The starting design was an 84-residue minibinder against the transcriptional activator RfaH from Vibrio scophthalmi.

Target sequence: MDEIYSASSDCKRWFLVRCKSKQEQRASLNFSNQMITSYYPTIGVLKTSRGKTTLKQEALFPGYLFVHLDISSNYASKVNNTFGVYGFVNFAGKPQMVIA

Starting binder: GEEVEFVISEVFPEHRELYRLAMEHQREEFRRLVRRVLREVGQDSLEDALEYLRRNDPDLYERLARMRARYRIYERYYEEVLAR

Predicted structure:
Amino acid sequence: MDEIYSASSDCKRWFLVRCKSKQEQRASLNFSNQMITSYYPTIGVLKTSRGKTTLKQEALFPGYLFVHLDISSNYASKVNNTFGVYGFVNFAGKPQMVIA
Amino acid sequence: GEEVEFVISEVFPEHRELYRLAMEHQREEFRRLVRRVLREVGQDSLEDALEYLRRNDPDLYERLARMRARYRIYERYYEEVLAR
């Protein structure tokens, strides 16, 4: 039987998550649909082809994004079950938490 | 071929520790790739390996050169924005 406790937003931390390269936007939308806050920074890429220059945004760190969640909650399993997401990046066998 | 130049976008310093963590992982991935390539082509330096690959495996040359360029952008960005 699960106990009923007051949820605390102060238990949320940022974690690094691995996804397929160039699937960061899709993963972010899938996280948003599950009410999981996520973020990935972008960089501008100027591409010149046949004399035409375009500016496109790409992930600054391809294949990575960050999620803001309580790791002890059921959201951790939702991350692992998100399409296109390989899972948390681990350090010493645990999801690597970003220290503020 | 396509000509590519990276332009640093505005990023938020309040996320500096997120960026640092991601850069550490990307840096390690780059180092692993370089070690493997050096072993496979029998060269002692990245510059020598790149020169060999330019002539002998242009596709791998382009991949490695592109990763090196991105790695240099991470170092510049960290030095100029995140470390301050």

The binder's first strand paired with a target strand through backbone hydrogen bonds to G44, L46 and T48. Its first helix lay across a largely nonpolar target surface that included W14, L16, Y39, F61, Y64 and F66, while its third helix met target residues E58 to P62. All structures and binding outcomes here were computed rather than measured.

## Candidate 1: Q26->E

Q26->E was predicted to bind worse than the starting design. In the binder's first helix, Q26 had rested against target F61 and Y64 and hydrogen-bonded to the backbone of P62. Glutamate only grazed P62 and Y64, suggesting that a negative charge suited this nonpolar patch poorly. The change was dropped.

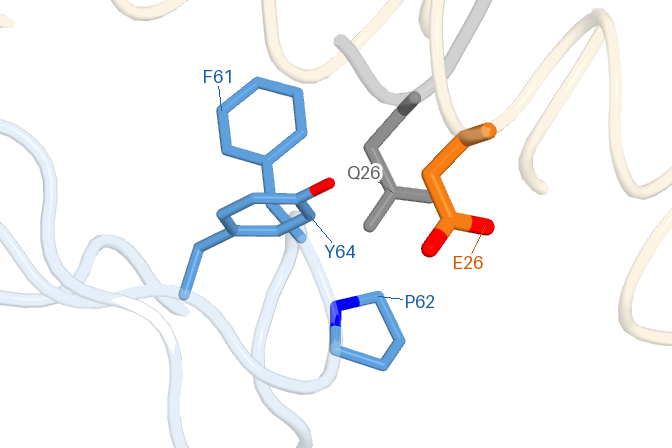
Q26->E beside target F61, P62 and Y64, with the old side chain gray, the new one orange and target residues blue. These views use one predicted model apiece and draw its polar contacts as dashes; only those that persist from model to model count as bonds in the text.

## Candidate 2: V4->F

The V4->F substitution enhanced predicted affinity and became part of the working design. Both side chains at this strand position only brushed target V45, L46 and K47, so local contacts did not explain the gain. Elsewhere, binder R66 formed a salt bridge with target E58.

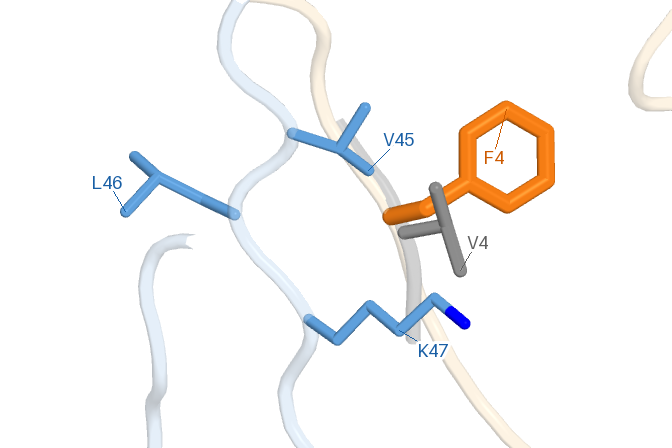
V4->F beside target V45, L46 and K47.

## Candidate 3: H25->A

Between H25->A and the working design, the predicted advantage went to the working design. From the first helix, H25 had touched target L16 and Y64 and hydrogen-bonded to Q96. Alanine kept only Y64 and was probably too short to fill the site, although binder A22 picked up L16.

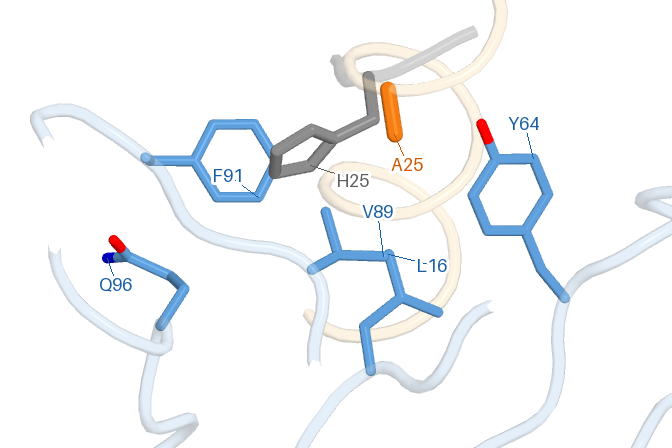
H25->A among target L16, Y64, V89, F91 and Q96.

## Candidate 4: V7->Y

The V7->Y variant's affinity was estimated to be lower than the working design's. V7 had lain against target G44 and L46, with a backbone hydrogen bond to G44. Tyrosine lost these contacts and just skimmed T42. Valine's compact, branched shape favors strands and may have fitted this one better.

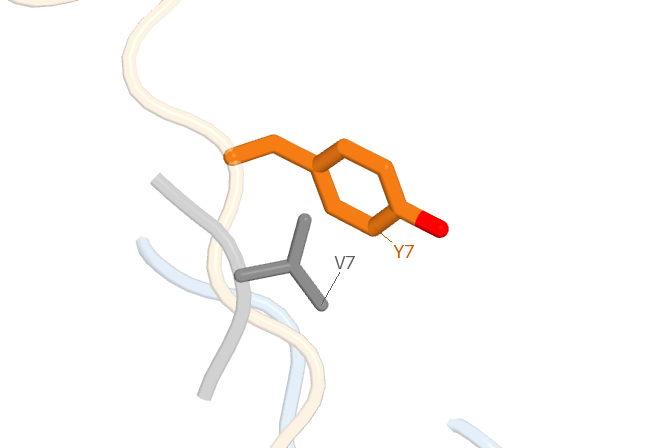
V7->Y, with the old binder overlaid on the new pose and no target residue near enough to draw.

## Candidate 5: R70->W

For R70->W, binding was expected to fall. In the third helix, R70 had formed a salt bridge with target E58 and touched P62. Tryptophan instead lay against target L60 and F61 and hydrogen-bonded to the L60 backbone, while binder Y74 lost its hold on L60. The ring seemed to displace a useful neighbor as well as give up the charge pair.

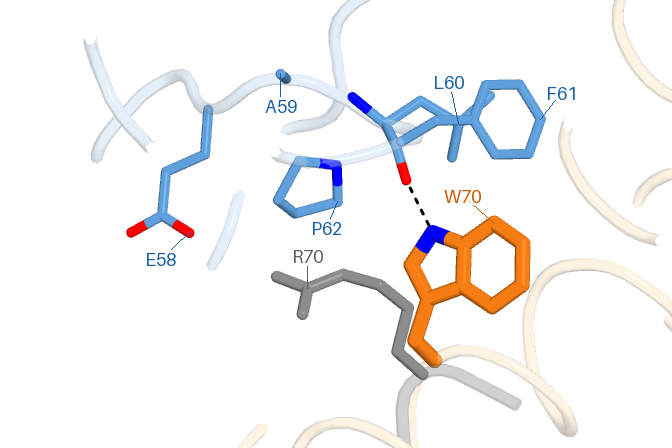
R70->W beside target E58, A59, L60, F61 and P62.

## Candidate 6: M23->Y

Set against the working design, M23->Y was far inferior in predicted binding. Methionine and tyrosine both reached from the first helix to target F61, so the contacts left the drop unexplained. The rigid ring may have fitted less easily than the flexible chain.

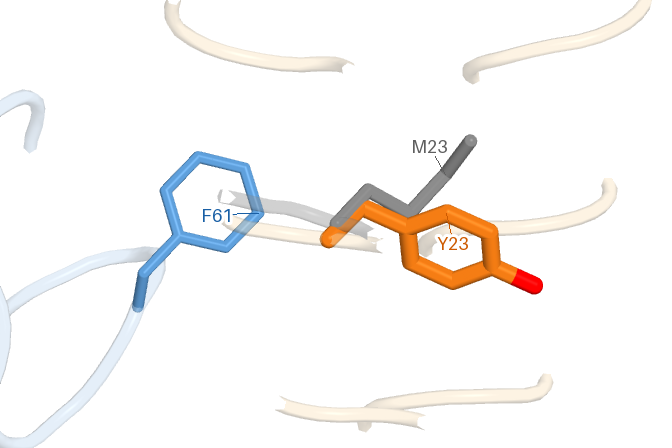
M23->Y next to target F61.

## Candidate 7: E3->H, S9->P, E17->D, E29->D

Together, E3->H, S9->P, E17->D and E29->D were predicted to bind better, and all were carried into the working design. H3 kept the strand's backbone bond to target T48. In the following loop, P9 traded serine's hydrogen bond to target Q57 for nonpolar contact with I43.

In the first helix, D17 settled against target I99 and A100, where glutamate had only brushed V98 and I99. D29 preserved the salt bridge to target R18 and the hydrogen bond to Y64. Binder H15 also gained a hydrogen bond to target Y39. No single change could be credited.

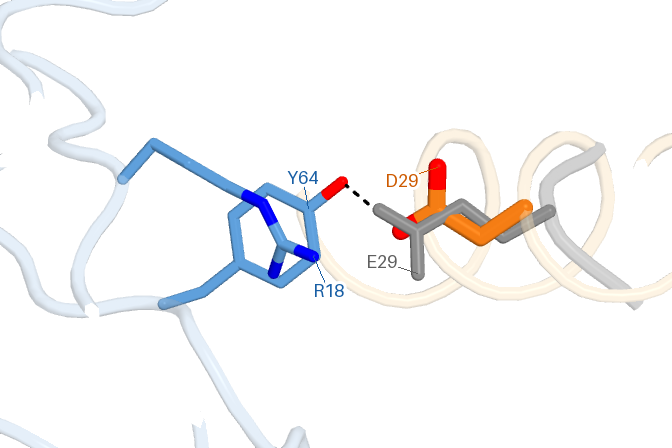
E29->D beside target R18 and Y64.

## Candidate 8: P9->K, D17->E, Y19->F, H25->R

The substitutions P9->K, D17->E, Y19->F and H25->R sharply reduced predicted affinity. K9 lost target I43, and E17 made only glancing contacts. F19 kept tyrosine's partners, target P41, L60 and F61, and added Y39. R25 exchanged target L16 and the Q96 hydrogen bond for V89. The binder strand also lost its backbone bonds to target T48 and L46, a plausible cost that could not be traced to one change.

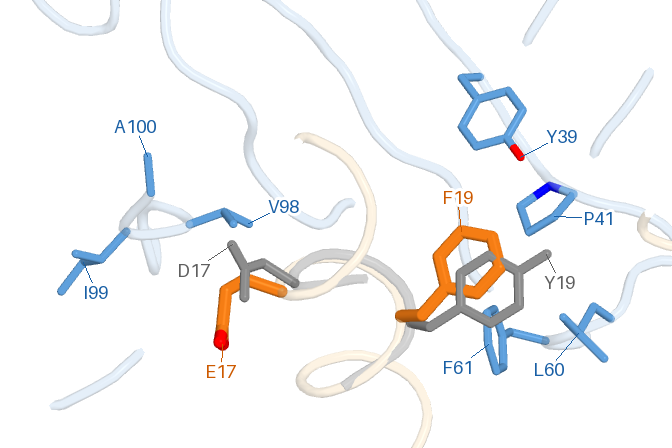
Y19->F and D17->E among target Y39, P41, L60, F61, V98, I99 and A100.

## Candidate 9: V7->N, A22->L, Q26->E, R70->K

With V7->N, A22->L, Q26->E and R70->K, the predicted advantage lay heavily with the working design. N7 kept the backbone bond to target G44 but lost valine's nonpolar contacts. L22, in the first helix, added target L16 and Y64 to alanine's F61 and F66. E26 retained only F61, and K70 left target E58 for L60 and F61. Leucine's extra reach did not rescue a set that included the previously unfavorable E26.

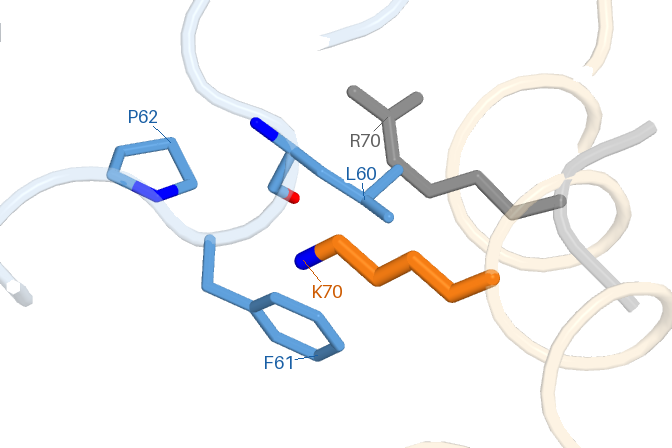
R70->K near target L60, F61 and P62, with the old binder overlaid on the new pose.

## Candidate 10: Q26->F

The Q26->F variant's affinity was estimated to be higher, and it became the working design. Phenylalanine lay against target P62, giving up glutamine's backbone hydrogen bond there and its contacts with F61 and Y64. Aromatic rings stack well on proline, which may explain the gain. Since glutamate and phenylalanine both lost the hydrogen bond with opposite outcomes, side-chain character appeared to matter more than that bond.

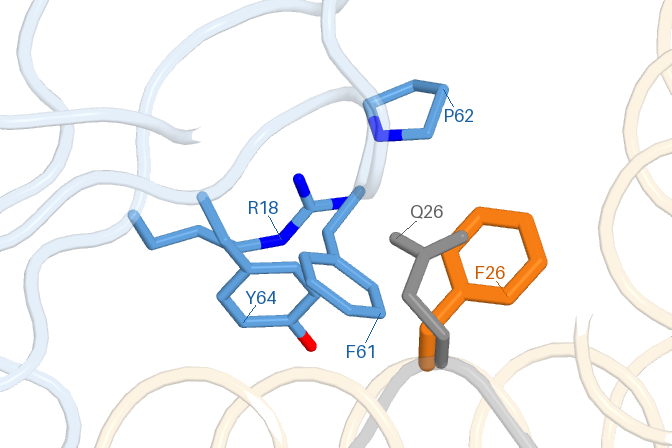
Q26->F among target R18, F61, P62 and Y64.

## Candidate 11: H25->A

For H25->A in this newer background, binding was expected to fall steeply. The backbone of A25 hydrogen-bonded to target Y64, and the residue touched Y64 and F91, but histidine's contacts with L16 and Q96 disappeared again. Both alanine candidates thus pointed to the value of a ring that could fill space and form a hydrogen bond.

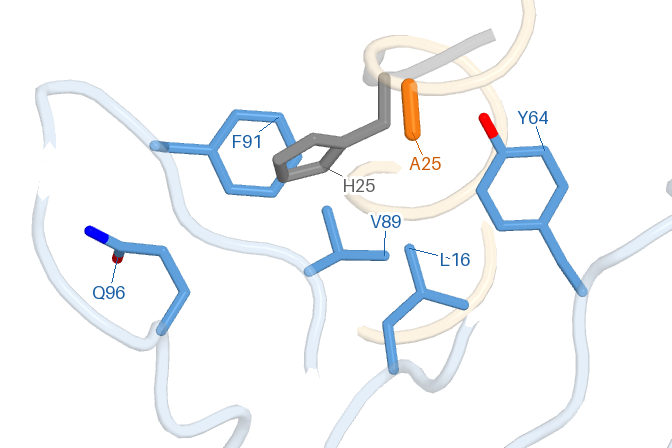
H25->A amid target L16, Y64, V89, F91 and Q96.

## Candidate 12: G1->H

Compared with the working design, G1->H was far inferior in modelled binding. Either residue at the binder's tip scarcely reached target T48, offering no local explanation. Farther away, binder F26 moved from target P62 to F61 and binder Y78 lost target L60, hinting at a wider shift.

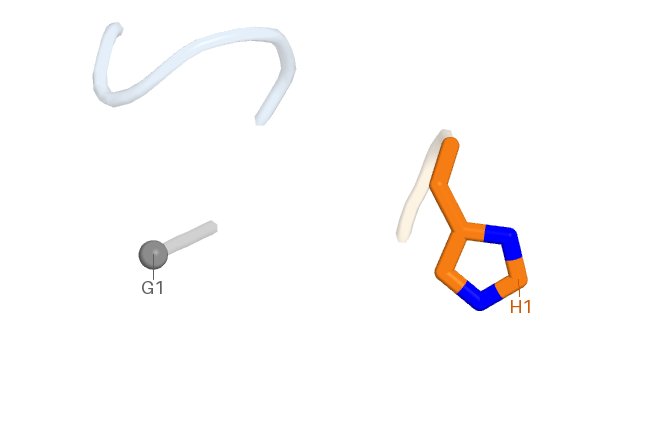
G1->H, with the old binder overlaid on the new pose and no target residue within drawing range.

## Candidate 13: H3->Q, Y19->D, R70->K, I73->F

The combination of H3->Q, Y19->D, R70->K and I73->F was predicted to bind worse. Q3 kept the backbone bond to target T48, and F73, in the third helix, kept I43. D19 hydrogen-bonded to target Y39 but lost L60 and F61, while K70 held the E58 salt bridge but lost P62. Reduced cover of the target's L60 to P62 loop was a possible cause, though the changes were not separated.

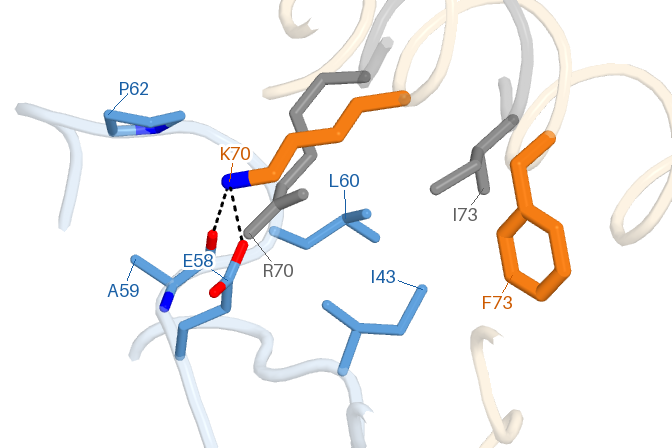
R70->K and I73->F near target I43, E58, A59, L60 and P62.

## Candidate 14: E2->Q, F6->H, L21->M, I73->L

The substitutions E2->Q, F6->H, L21->M and I73->L greatly reduced predicted affinity. M21 retained target L16, Q96 and V98, and L73 retained I43. Near the binder's tip, Q2 lost glutamate's faint contacts. H6 only grazed target I43 and G44, where phenylalanine had covered I43 and V45. Backbone bonds to target T48 and L46 also vanished, so a loosened strand may have been responsible.

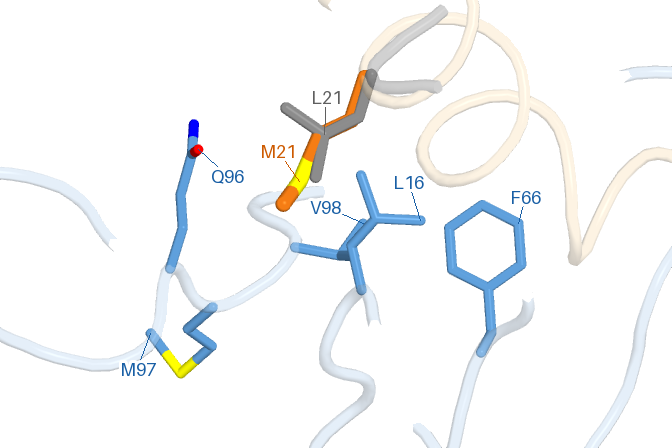
L21->M among target L16, F66, Q96, M97 and V98.

## Candidate 15: V7->Y

V7->Y, tried on the current working design, was at a large predicted disadvantage. This time tyrosine kept valine's backbone bond to target G44 and its contacts with G44 and L46. However, binder F26 lost target P62 and binder I73 lost target I43. In both tyrosine candidates, the bulkier residue may have disturbed how the binder sat.

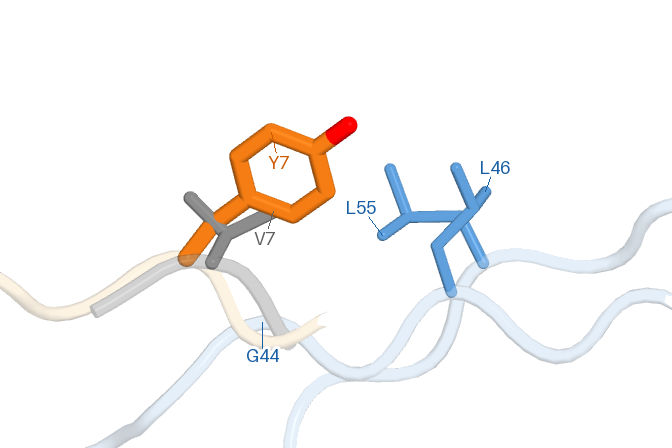
V7->Y beside target G44, L46 and L55.

## Candidate 16: H15->F

The H15->F variant's affinity was estimated to be much lower. In the first helix, H15 had both touched and hydrogen-bonded to target Y39. Phenylalanine reached Y39 and W14 but could not supply that bond. Binder L18 also lost target Y39, and binder H25 lost its bond to target Q96, suggesting that the polar ring helped position the helix.

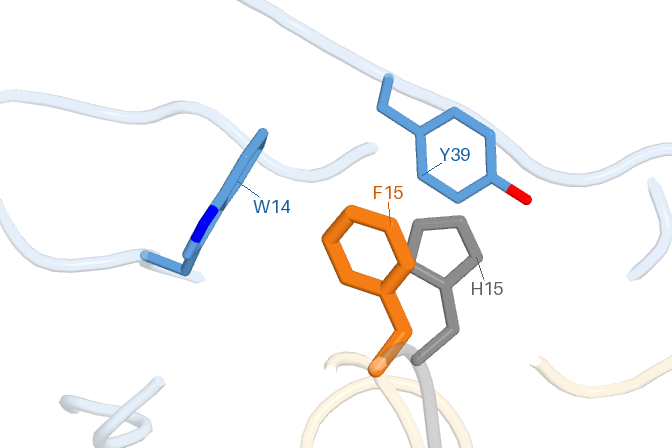
H15->F beside target W14 and Y39.

## Candidate 17: H3->M, D17->N, L18->K, L21->V

For H3->M, D17->N, L18->K and L21->V together, binding was expected to fall. M3 kept the backbone bond to target T48, and N17 swapped contact with A100 for a hydrogen bond to the I99 backbone. K18 retained leucine's partners, target W14, Y39, F66 and V98, but brought a charge among them. The shorter V21 lost target L16 and V98. Either of these last two changes could have weakened the helix's nonpolar face.

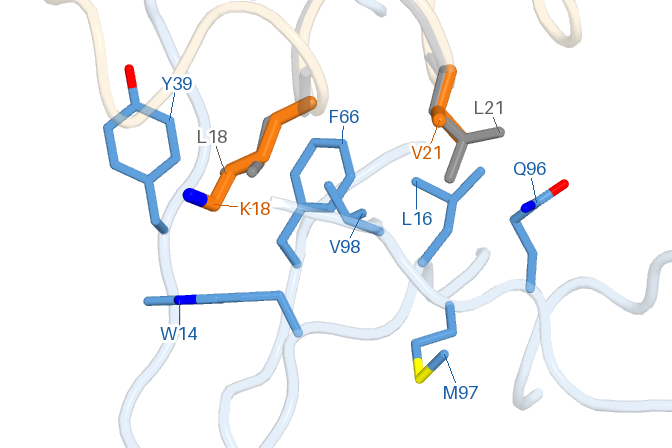
L18->K and L21->V among target W14, L16, Y39, F66, Q96, M97 and V98.

## The final design

The best design overall was candidate 10, carrying E3->H, V4->F, S9->P, E17->D, Q26->F and E29->D. It was predicted to bind far better than the start, with a confidently modelled interface.

Final binder: GEHFEFVIPEVFPEHRDLYRLAMEHFREDFRRLVRRVLREVGQDSLEDALEYLRRNDPDLYERLARMRARYRIYERYYEEVLAR

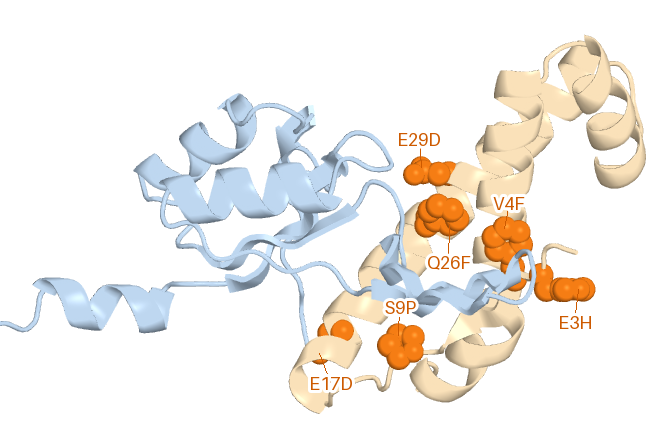
The final complex, with the target pale blue, the binder pale orange and side chains that differ from the start as orange spheres.

The predictions favored a binder strand paired with target G44, L46 and T48, with phenylalanine at binder position 4 and compact valine at 7. Binder F6 and P9 covered target I43, though neither was tested alone.

Along the first helix, they favored histidines at 15 and 25, hydrogen-bonded to target Y39 and Q96, methionine over tyrosine at 23, and phenylalanine at 26 against target P62. Combined changes gave weaker support for leucines at 18 and 21 and an aromatic residue at 19, all facing the target's nonpolar surface. In the third helix, arginine at 70 suited target E58, leaving room for binder Y74 against target L60 and F61.

The predictions argued against charge at binder position 26, alanine at 25, phenylalanine at 15, histidine at 1, tyrosine at 7 or 23, and tryptophan at 70. Changes that loosened the strand pairing also fared poorly.